Biochemist: An arginine stands out on one helix of this target, beside a strand flanked by prolines. What is the protein?

Structural biologist: A histidine phosphatase family protein from the Terrabacteria group. All structures and binding effects here are computed, not measured.

Biochemist: The target sequence is MRYVELRRHTDNQGDQLTPQGAADAEVIGRDGLHPPYAAFVSTGAARATQMLEILRHAAGQDDTPIIPAPGLRSSVENRWREAAKAAGKDADLDAMRAIDPDLVERESLLLGSALRQVVEGLPEGGRALVVGHSPANEAAVLGLAGRVVPPLGKGEGVLLIEDSGDYRVEPLD

The starting minibinder, 65 residues long, is GLTPEQREEHRILRELIEREIKRMERNIETKGKNNPEARARFERQLGMLLPMAAGAEAWMAALAQ

Predicted structure:
């Protein structure tokens, strides 16, 4: 089996974690990790990378690189923002699909493919820690595992489990 | 041309890649010097990072999908 812990970055202002966001990442580092990780994966956004630097250090794995995966970040974030606005507060992907079905279908395929590449790069039994964004993370899970998960709050995540080509999603923590 | 935001995103991504390359090069020369298994792992990880550094435009093209 192979494992991905997929988290939304913690509190941010622009492309930086706030002091509270960094503190929240430190709490996750103490209480929420399952080392060792075969990979630390960032979308390349500074807020995602900053969280991973904190988590990598907390895991005792400063020797392991942070690998950028820009394909895990949506190229159409404004379109996502419009769909989320129209769907209302706390909308999941079913609600956003009702607003913009082509967005959800196309993006789930693209982001799911990028997430599959992370899994396929892992050794057997390997675990990746991935930090990305909402709702791109949720779309990647939909595309790869076929499941609509509840919207992720900042710092929250899911555990993706691959077993012989089949994917399931479990709560993280 | 790129917007100011796209230029900043590109610079941040490039800085991450370069920093992690230097980390792997340092690890090869230190922790990998007398540990063949660790050296092989760092070399594989470096091999993943080096192509990313070669093309800043390739990163932007991937983000534009």
């Amino acid at each position: 089996m192979r494992y991905v812990e997929l988290r939304r970055h913690t509190d941010n202002q622009g492309d930086q974690l706030t002091p509270q966001g960094a503190a929240d990442a430190e709490v996750i580092g103490r209480d929420g990790l399952h080392p060792p990780y075969a990979a630390f994966v960032s979308t390349g956004a500074a807020r995602a990378t900053q969280m991973l630097e904190i988590l990598r250090h907390a895991a005792g794995q400063d020797d392991t690189p942070i690998i950028p995966a820009p394909g895990l970040r949506s190229s159409v974030e404004n379109r996502w923002r419009e769909a989320a606005k129209a769907a209302g507060k706390d909308a999941d992907l079913d609600a956003m699909r009702a607003i913009d079905p082509d967005l959800v279908e196309r993006e789930s395929l693209l982001l799911g493919s990028a997430l599959r590449q992370v899994v396929e790069g892992l050794p057997e039994g390997g675990r990746a820690l991935v930090v990305g964004h909402s709702p791109a993370n949720e779309a990647a899970v939909l595309g790869l595992a076929g499941r609509v998960v509840p919207p992720l709050g900042k710092g929250e995540g899911v555990l993706l489990i691959e077993d012989s080509g089949d994917y399931r999603v479990e709560p993280l923590d | 041309g790129l917007t100011p935001e796209q230029r900043e995103e590109h610079r941040i991504l490039r800085e991450l890649i370069e920093r992690e390359i230097k980390r792997m090069e340092r690890n090869i020369e230190t922790k990998g010097k007398n540990n063949p298994e660790a050296r092989a792992r760092f070399e594989r990880q470096l091999g993943m990072l080096l192509p990313m550094a070669a093309g800043a435009e390739a990163w932007m093209a991937a983000l534009a999908q």

What happens in the first trial, with binder mutations R19K, K31Y and L63F?

Structural biologist: Arg19 pairs with target Glu53, Lys31 with target Asp63, and Leu63 has no steady partner. The set is predicted to weaken binding sharply. Lys19 keeps its salt bridge, while Tyr31 loses Asp63, but the cause isn't isolated.

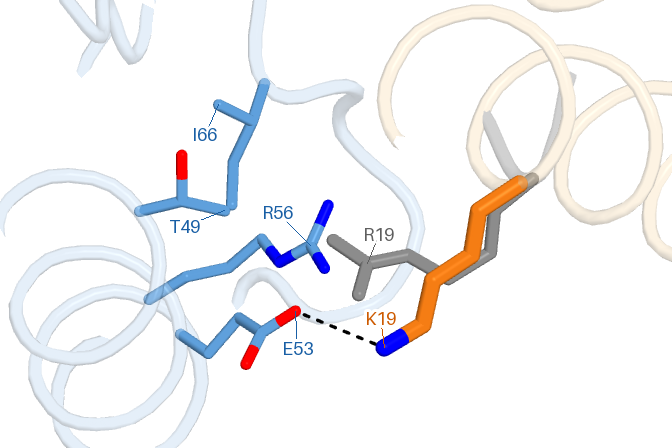
R19K near target Glu53 and Arg56, with the old side chain gray, the new one orange and target residues blue. Here and below, any dashes link polar atoms that lie close in one sampled model; the text follows the consensus of the predictions, so the two can differ.

Biochemist: What about E20S with M24I?

Structural biologist: Glu20 forms a salt bridge with target Arg56 and hydrogen-bonds to the target's Ile66 backbone; Met24 rests on target Pro65. The pair is expected to hurt badly. Ser20 keeps the hydrogen bond, but the binder shifts, perhaps for want of the bridge.

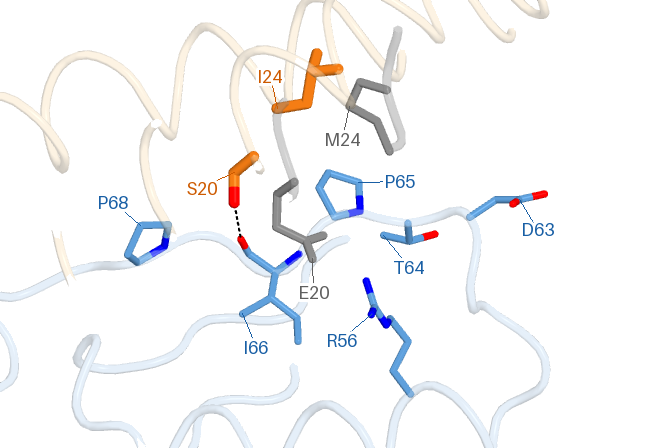
E20S and M24I near target Arg56, Pro65 and Ile66.

Biochemist: And M24Q with M48Q?

Structural biologist: These methionines lie against target Pro65 and Ile67, respectively. Predicted binding is about unchanged, so the parent sequence stays. Gln24 still covers Pro65 while Gln48 only grazes Ile67, suggesting neither methionine is essential.

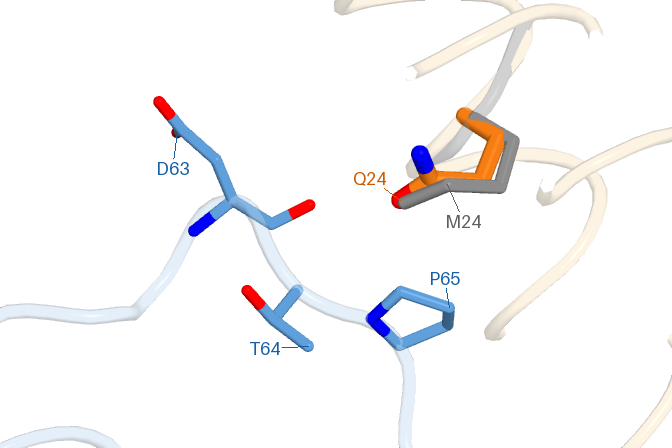
M24Q beside target Pro65.

Biochemist: I12N, R19T and K31T?

Structural biologist: Ile12 touches target Ala46, and the other two make their salt bridges. The variant is about level by the score and isn't kept. Asn12 hydrogen-bonds to target Asp15, and both bridges vanish, so they seem dispensable or compensated.

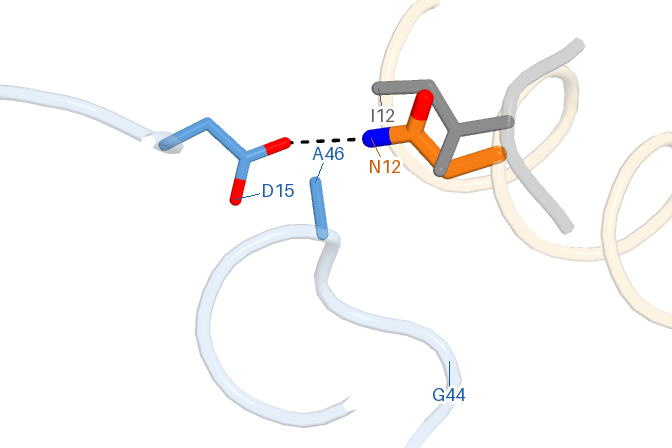
I12N near target Asp15 and Ala46.

Biochemist: How do I12T, R23Y and M24F fare?

Structural biologist: Ile12 and Met24 touch target Ala46 and Pro65; Arg23 lies along target Arg56 and hydrogen-bonds to the target's Asp62 backbone. This trial is far inferior by the score. No reliable binding arrangement emerges; two adjacent rings may crowd the interface.

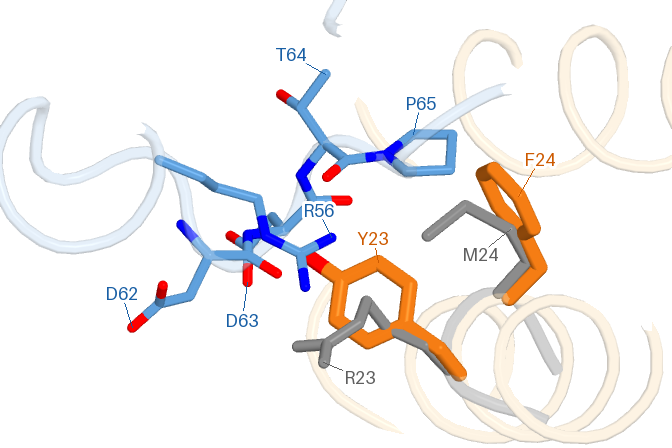
R23Y and M24F, overlaid on the parent's pose, near target Arg56, Asp62 and Pro65.

Biochemist: I17Y with E20S?

Structural biologist: Ile17 sits on target Pro68, and Glu20 holds target Arg56 and Ile66. A large weakening of binding is predicted. The binder's placement becomes uncertain, and a second loss involving Ser20 hints that the glutamate matters.

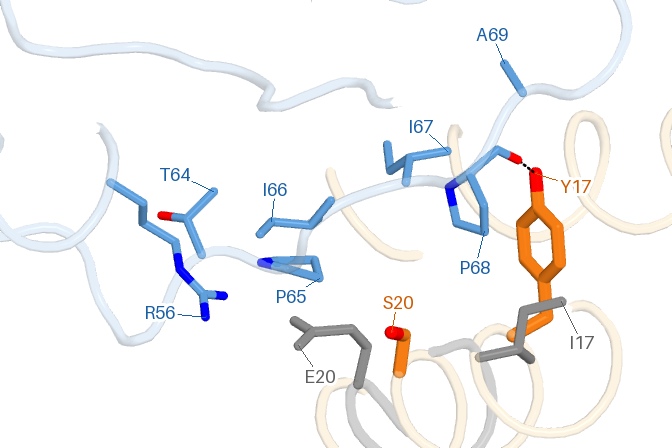
I17Y and E20S near target Arg56, Ile66 and Pro68.

Biochemist: R23L with M48L?

Structural biologist: Arg23 meets target Arg56 and Asp62, and Met48 meets target Ile67. Together the mutations are predicted to strengthen binding, and both enter the parent sequence. Leu23 only brushes its neighbors, and Leu48 has no steady contact. Relieving repulsion between the arginines is conceivable, but neither mutation is tested alone.

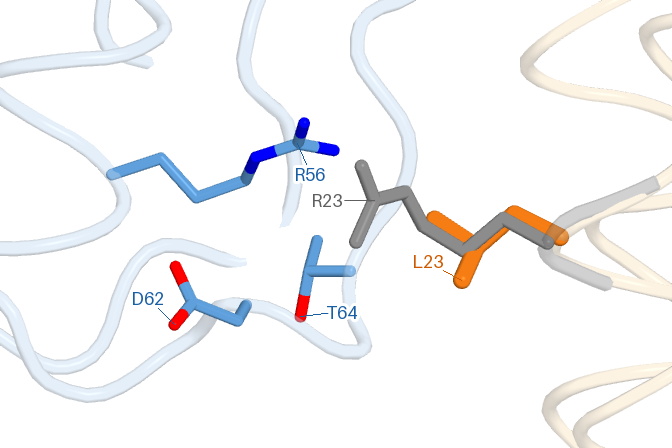
R23L near target Arg56 and Asp62.

Biochemist: From that parent, M24L and F42Y?

Structural biologist: Met24 contacts target Pro65, and Phe42 leans on target Asp63. They are expected to hurt. Leu24 retains Pro65, but Tyr42 largely leaves Asp63, which may explain the loss.

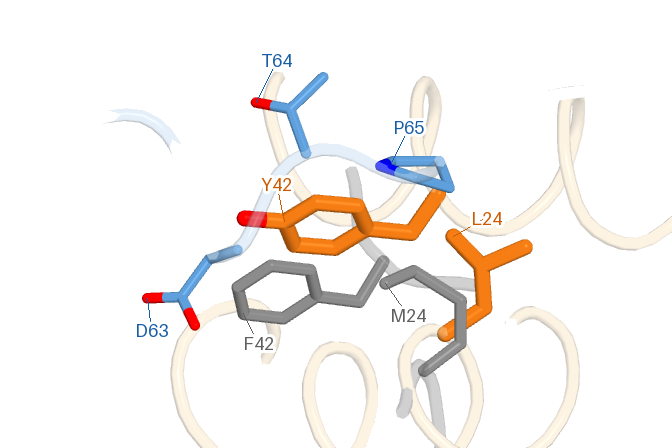
M24L and F42Y near target Asp63 and Pro65.

Biochemist: R19K with K31P?

Structural biologist: The original residues pair with target Glu53 and Asp63. By the score, the result is far inferior. Lys19 keeps its bridge and Pro31 loses contact. Since threonine was tolerated at both positions, proline's strain on the helix is one possible cause.

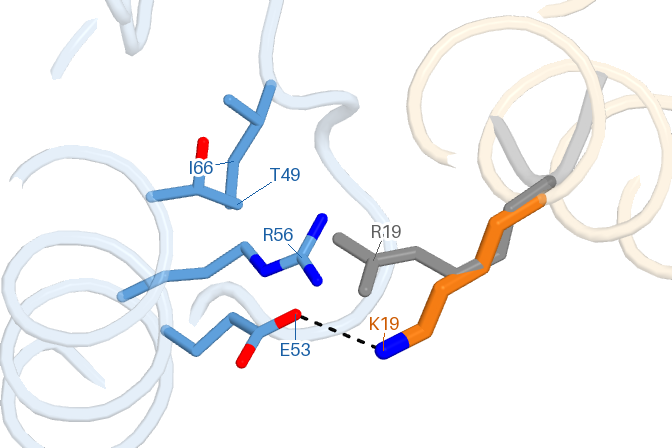
R19K near target Glu53 and Arg56.

Biochemist: L16F, R19Y and L49F?

Structural biologist: Leu16 nestles among target Thr49, Ile66 and Pro68, Arg19 pairs with target Glu53, and Leu49 touches target Ile67. The trio is expected to hurt greatly. No dependable pose is found, possibly because three rings overfill the space.

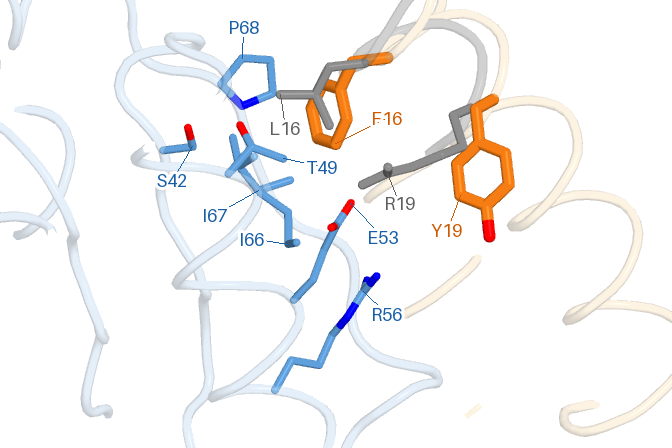
L16F and R19Y, overlaid on the parent's pose, near target Thr49, Glu53 and Ile66.

Biochemist: L16Y, R41I and Q45I?

Structural biologist: Leu16 occupies that same niche, Arg41 skims target Asp63, and Gln45 lies over target Pro65. These are predicted to weaken binding severely. Docking is again unresolved, and a ring at binder position 16 is a shared suspect.

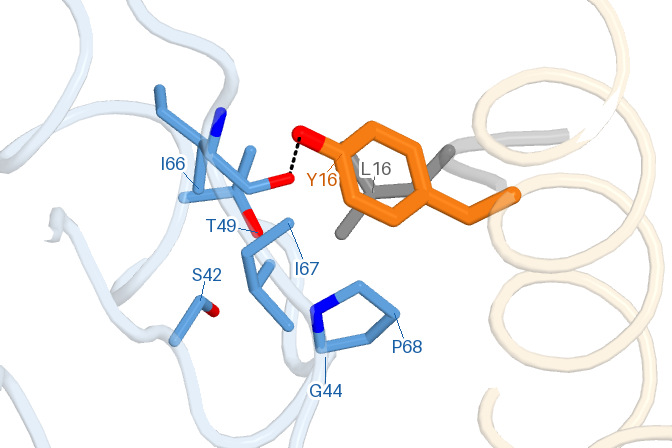
L16Y near target Thr49, Ile66 and Pro68.

Biochemist: L16F with E20T?

Structural biologist: Both original residues contact target Ile66, and Glu20 also pairs with target Arg56. The variant is much inferior by the score. Phe16 additionally reaches target Gly44, Thr20 trades its partners for target Pro68, and the binder moves. Added bulk or lost charge could be responsible.

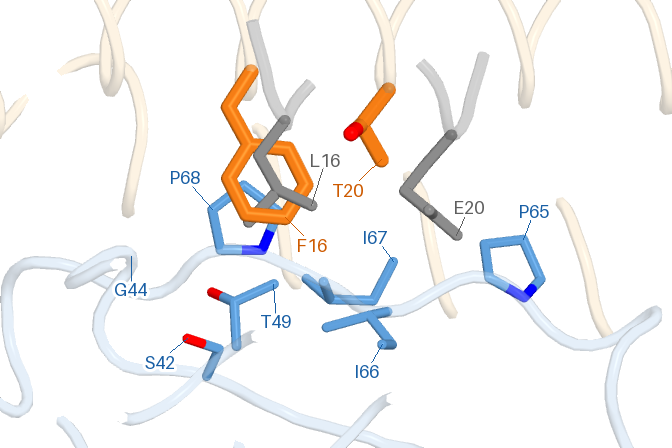
L16F and E20T near target Gly44, Ile66 and Pro68.

Biochemist: L23R, R44Q and P51Q?

Structural biologist: Leu23 skims target Arg56 and Asp62; Arg44 and Pro51 have no lasting target contact. This combination is predicted to strengthen binding greatly and becomes the parent sequence. Arg23 regains its backbone hydrogen bond, so the earlier repulsion idea looks doubtful. Neither glutamine holds the target, but binder Ala56 now meets target Pro68 and Pro70, and binder Trp59 meets Pro70, while Leu16 loses some contacts. Removing Pro51 may let the second helix settle, though no mutation earns sole credit.

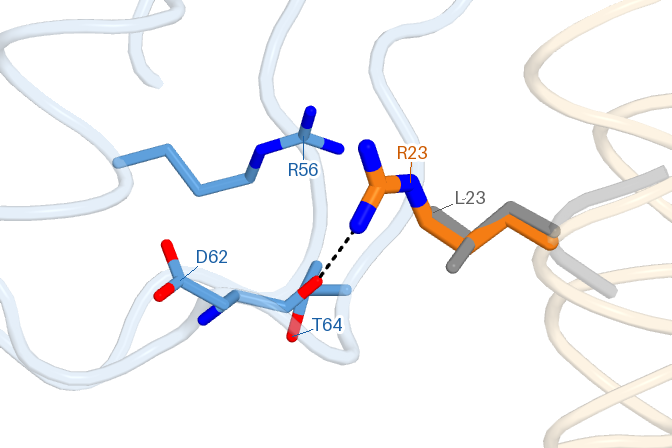
L23R near target Arg56 and Asp62.

Biochemist: On that background, M24Q and A56Q?

Structural biologist: Met24 touches target Pro65, and Ala56 fits against target Pro68 and Pro70. Expect them to hurt considerably. Gln24 keeps Pro65, but Gln56 loses both prolines and binder Trp59 leaves Pro70. M24Q was tolerated earlier, so binder position 56 probably needs a small residue.

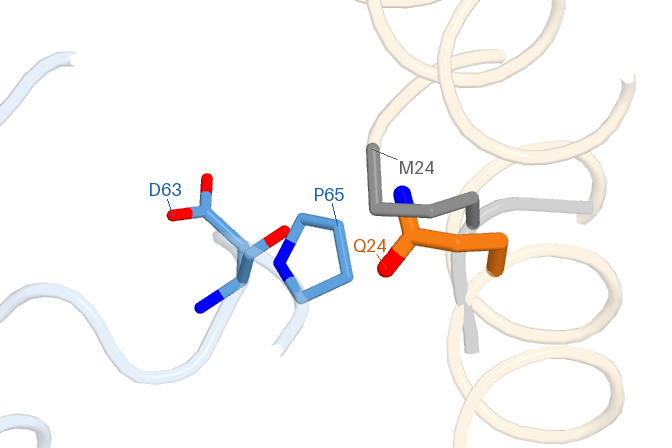
M24Q near target Asp63 and Pro65.

Biochemist: I17M, R23E and M52L?

Structural biologist: Ile17 contacts target Pro68, Arg23 target Arg56 and Asp62, and Met52 target Ile67. The set is predicted to weaken binding. Met17 and Leu52 keep their partners, but Glu23 finds none, despite a charge that complements Arg56. The lost hydrogen bond may contribute.

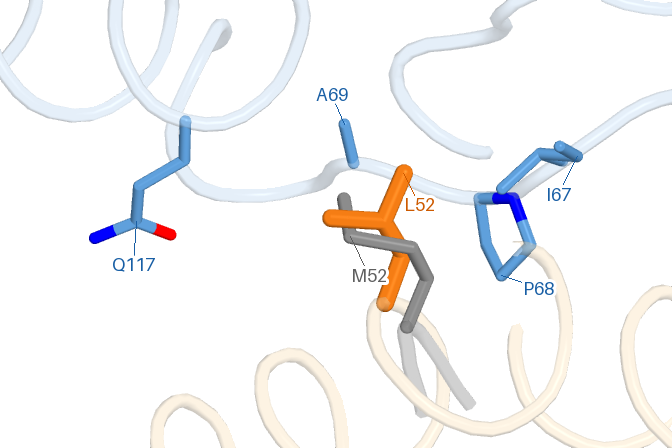
M52L near target Ile67 and Pro68.

Biochemist: L16F, A53S and A56H?

Structural biologist: Leu16 touches target Ile66, Ala53 grazes target Pro68, and Ala56 meets target Pro68 and Pro70. This one is far inferior by the score. Its pose cannot be assigned reliably, consistent with crowding at binder positions 16 and 56.

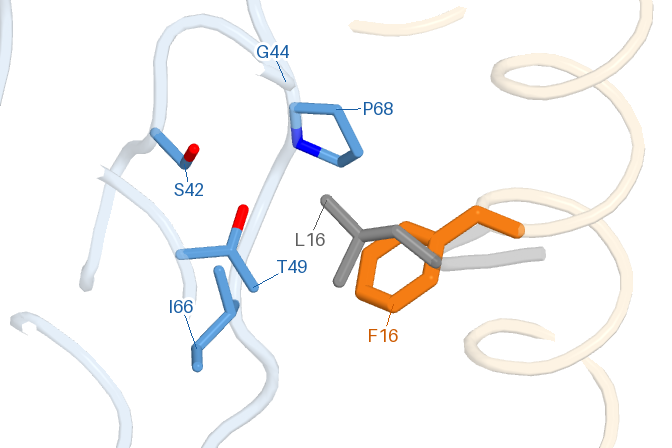
L16F near target Thr49, Ile66 and Pro68.

Biochemist: I12F with L49A?

Structural biologist: Ile12 rests against target Ala46, and Leu49 against target Ile67. They are expected to hurt substantially. Phe12 keeps Ala46, but Ala49 loses Ile67, probably being too short to cover it.

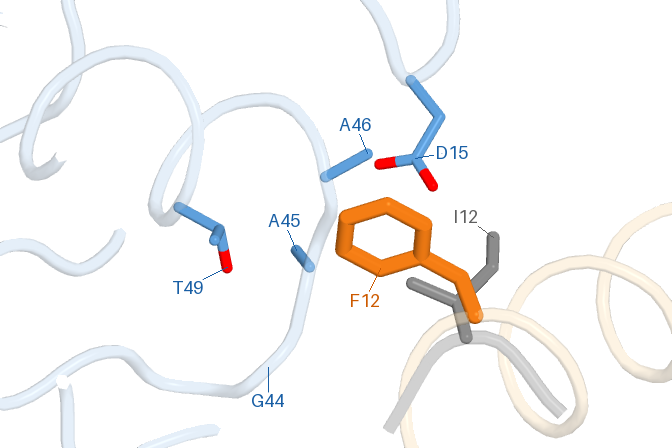
I12F near target Asp15 and Ala46.

Biochemist: Which design is best overall?

Structural biologist: The one carrying R44Q, M48L and P51Q, with Arg23 restored. It is far superior to the start by the score, and its predicted interface is confident, with Leu48 touching target Ile67 and Gly121.

Its sequence is GLTPEQREEHRILRELIEREIKRMERNIETKGKNNPEARARFEQQLGLLLQMAAGAEAWMAALAQ

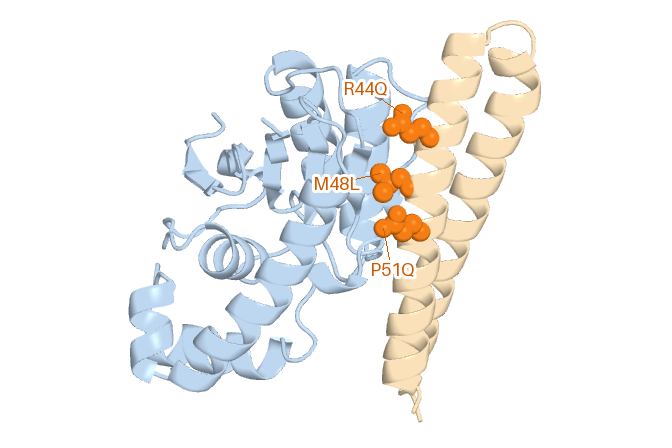
The final complex, with the target pale blue, the binder pale orange and side chains differing from the start as orange spheres.

Biochemist: So what does this target want?

Structural biologist: The predictions favor nonpolar cover along the target from Pro65 to Pro70: binder Leu16 on Ile66, Ile17 on Pro68, Leu49 and Met52 on Ile67, and small Ala56 with Trp59 at Pro70. They favor binder Glu20 pairing with target Arg56, and Arg23 reaching the target's Asp62 backbone in the best design. With the caveat that mutations come in groups, they argue against rings at binder position 16, short neutral residues at 20, trimming Leu49, enlarging Ala56, and prolines within the helices.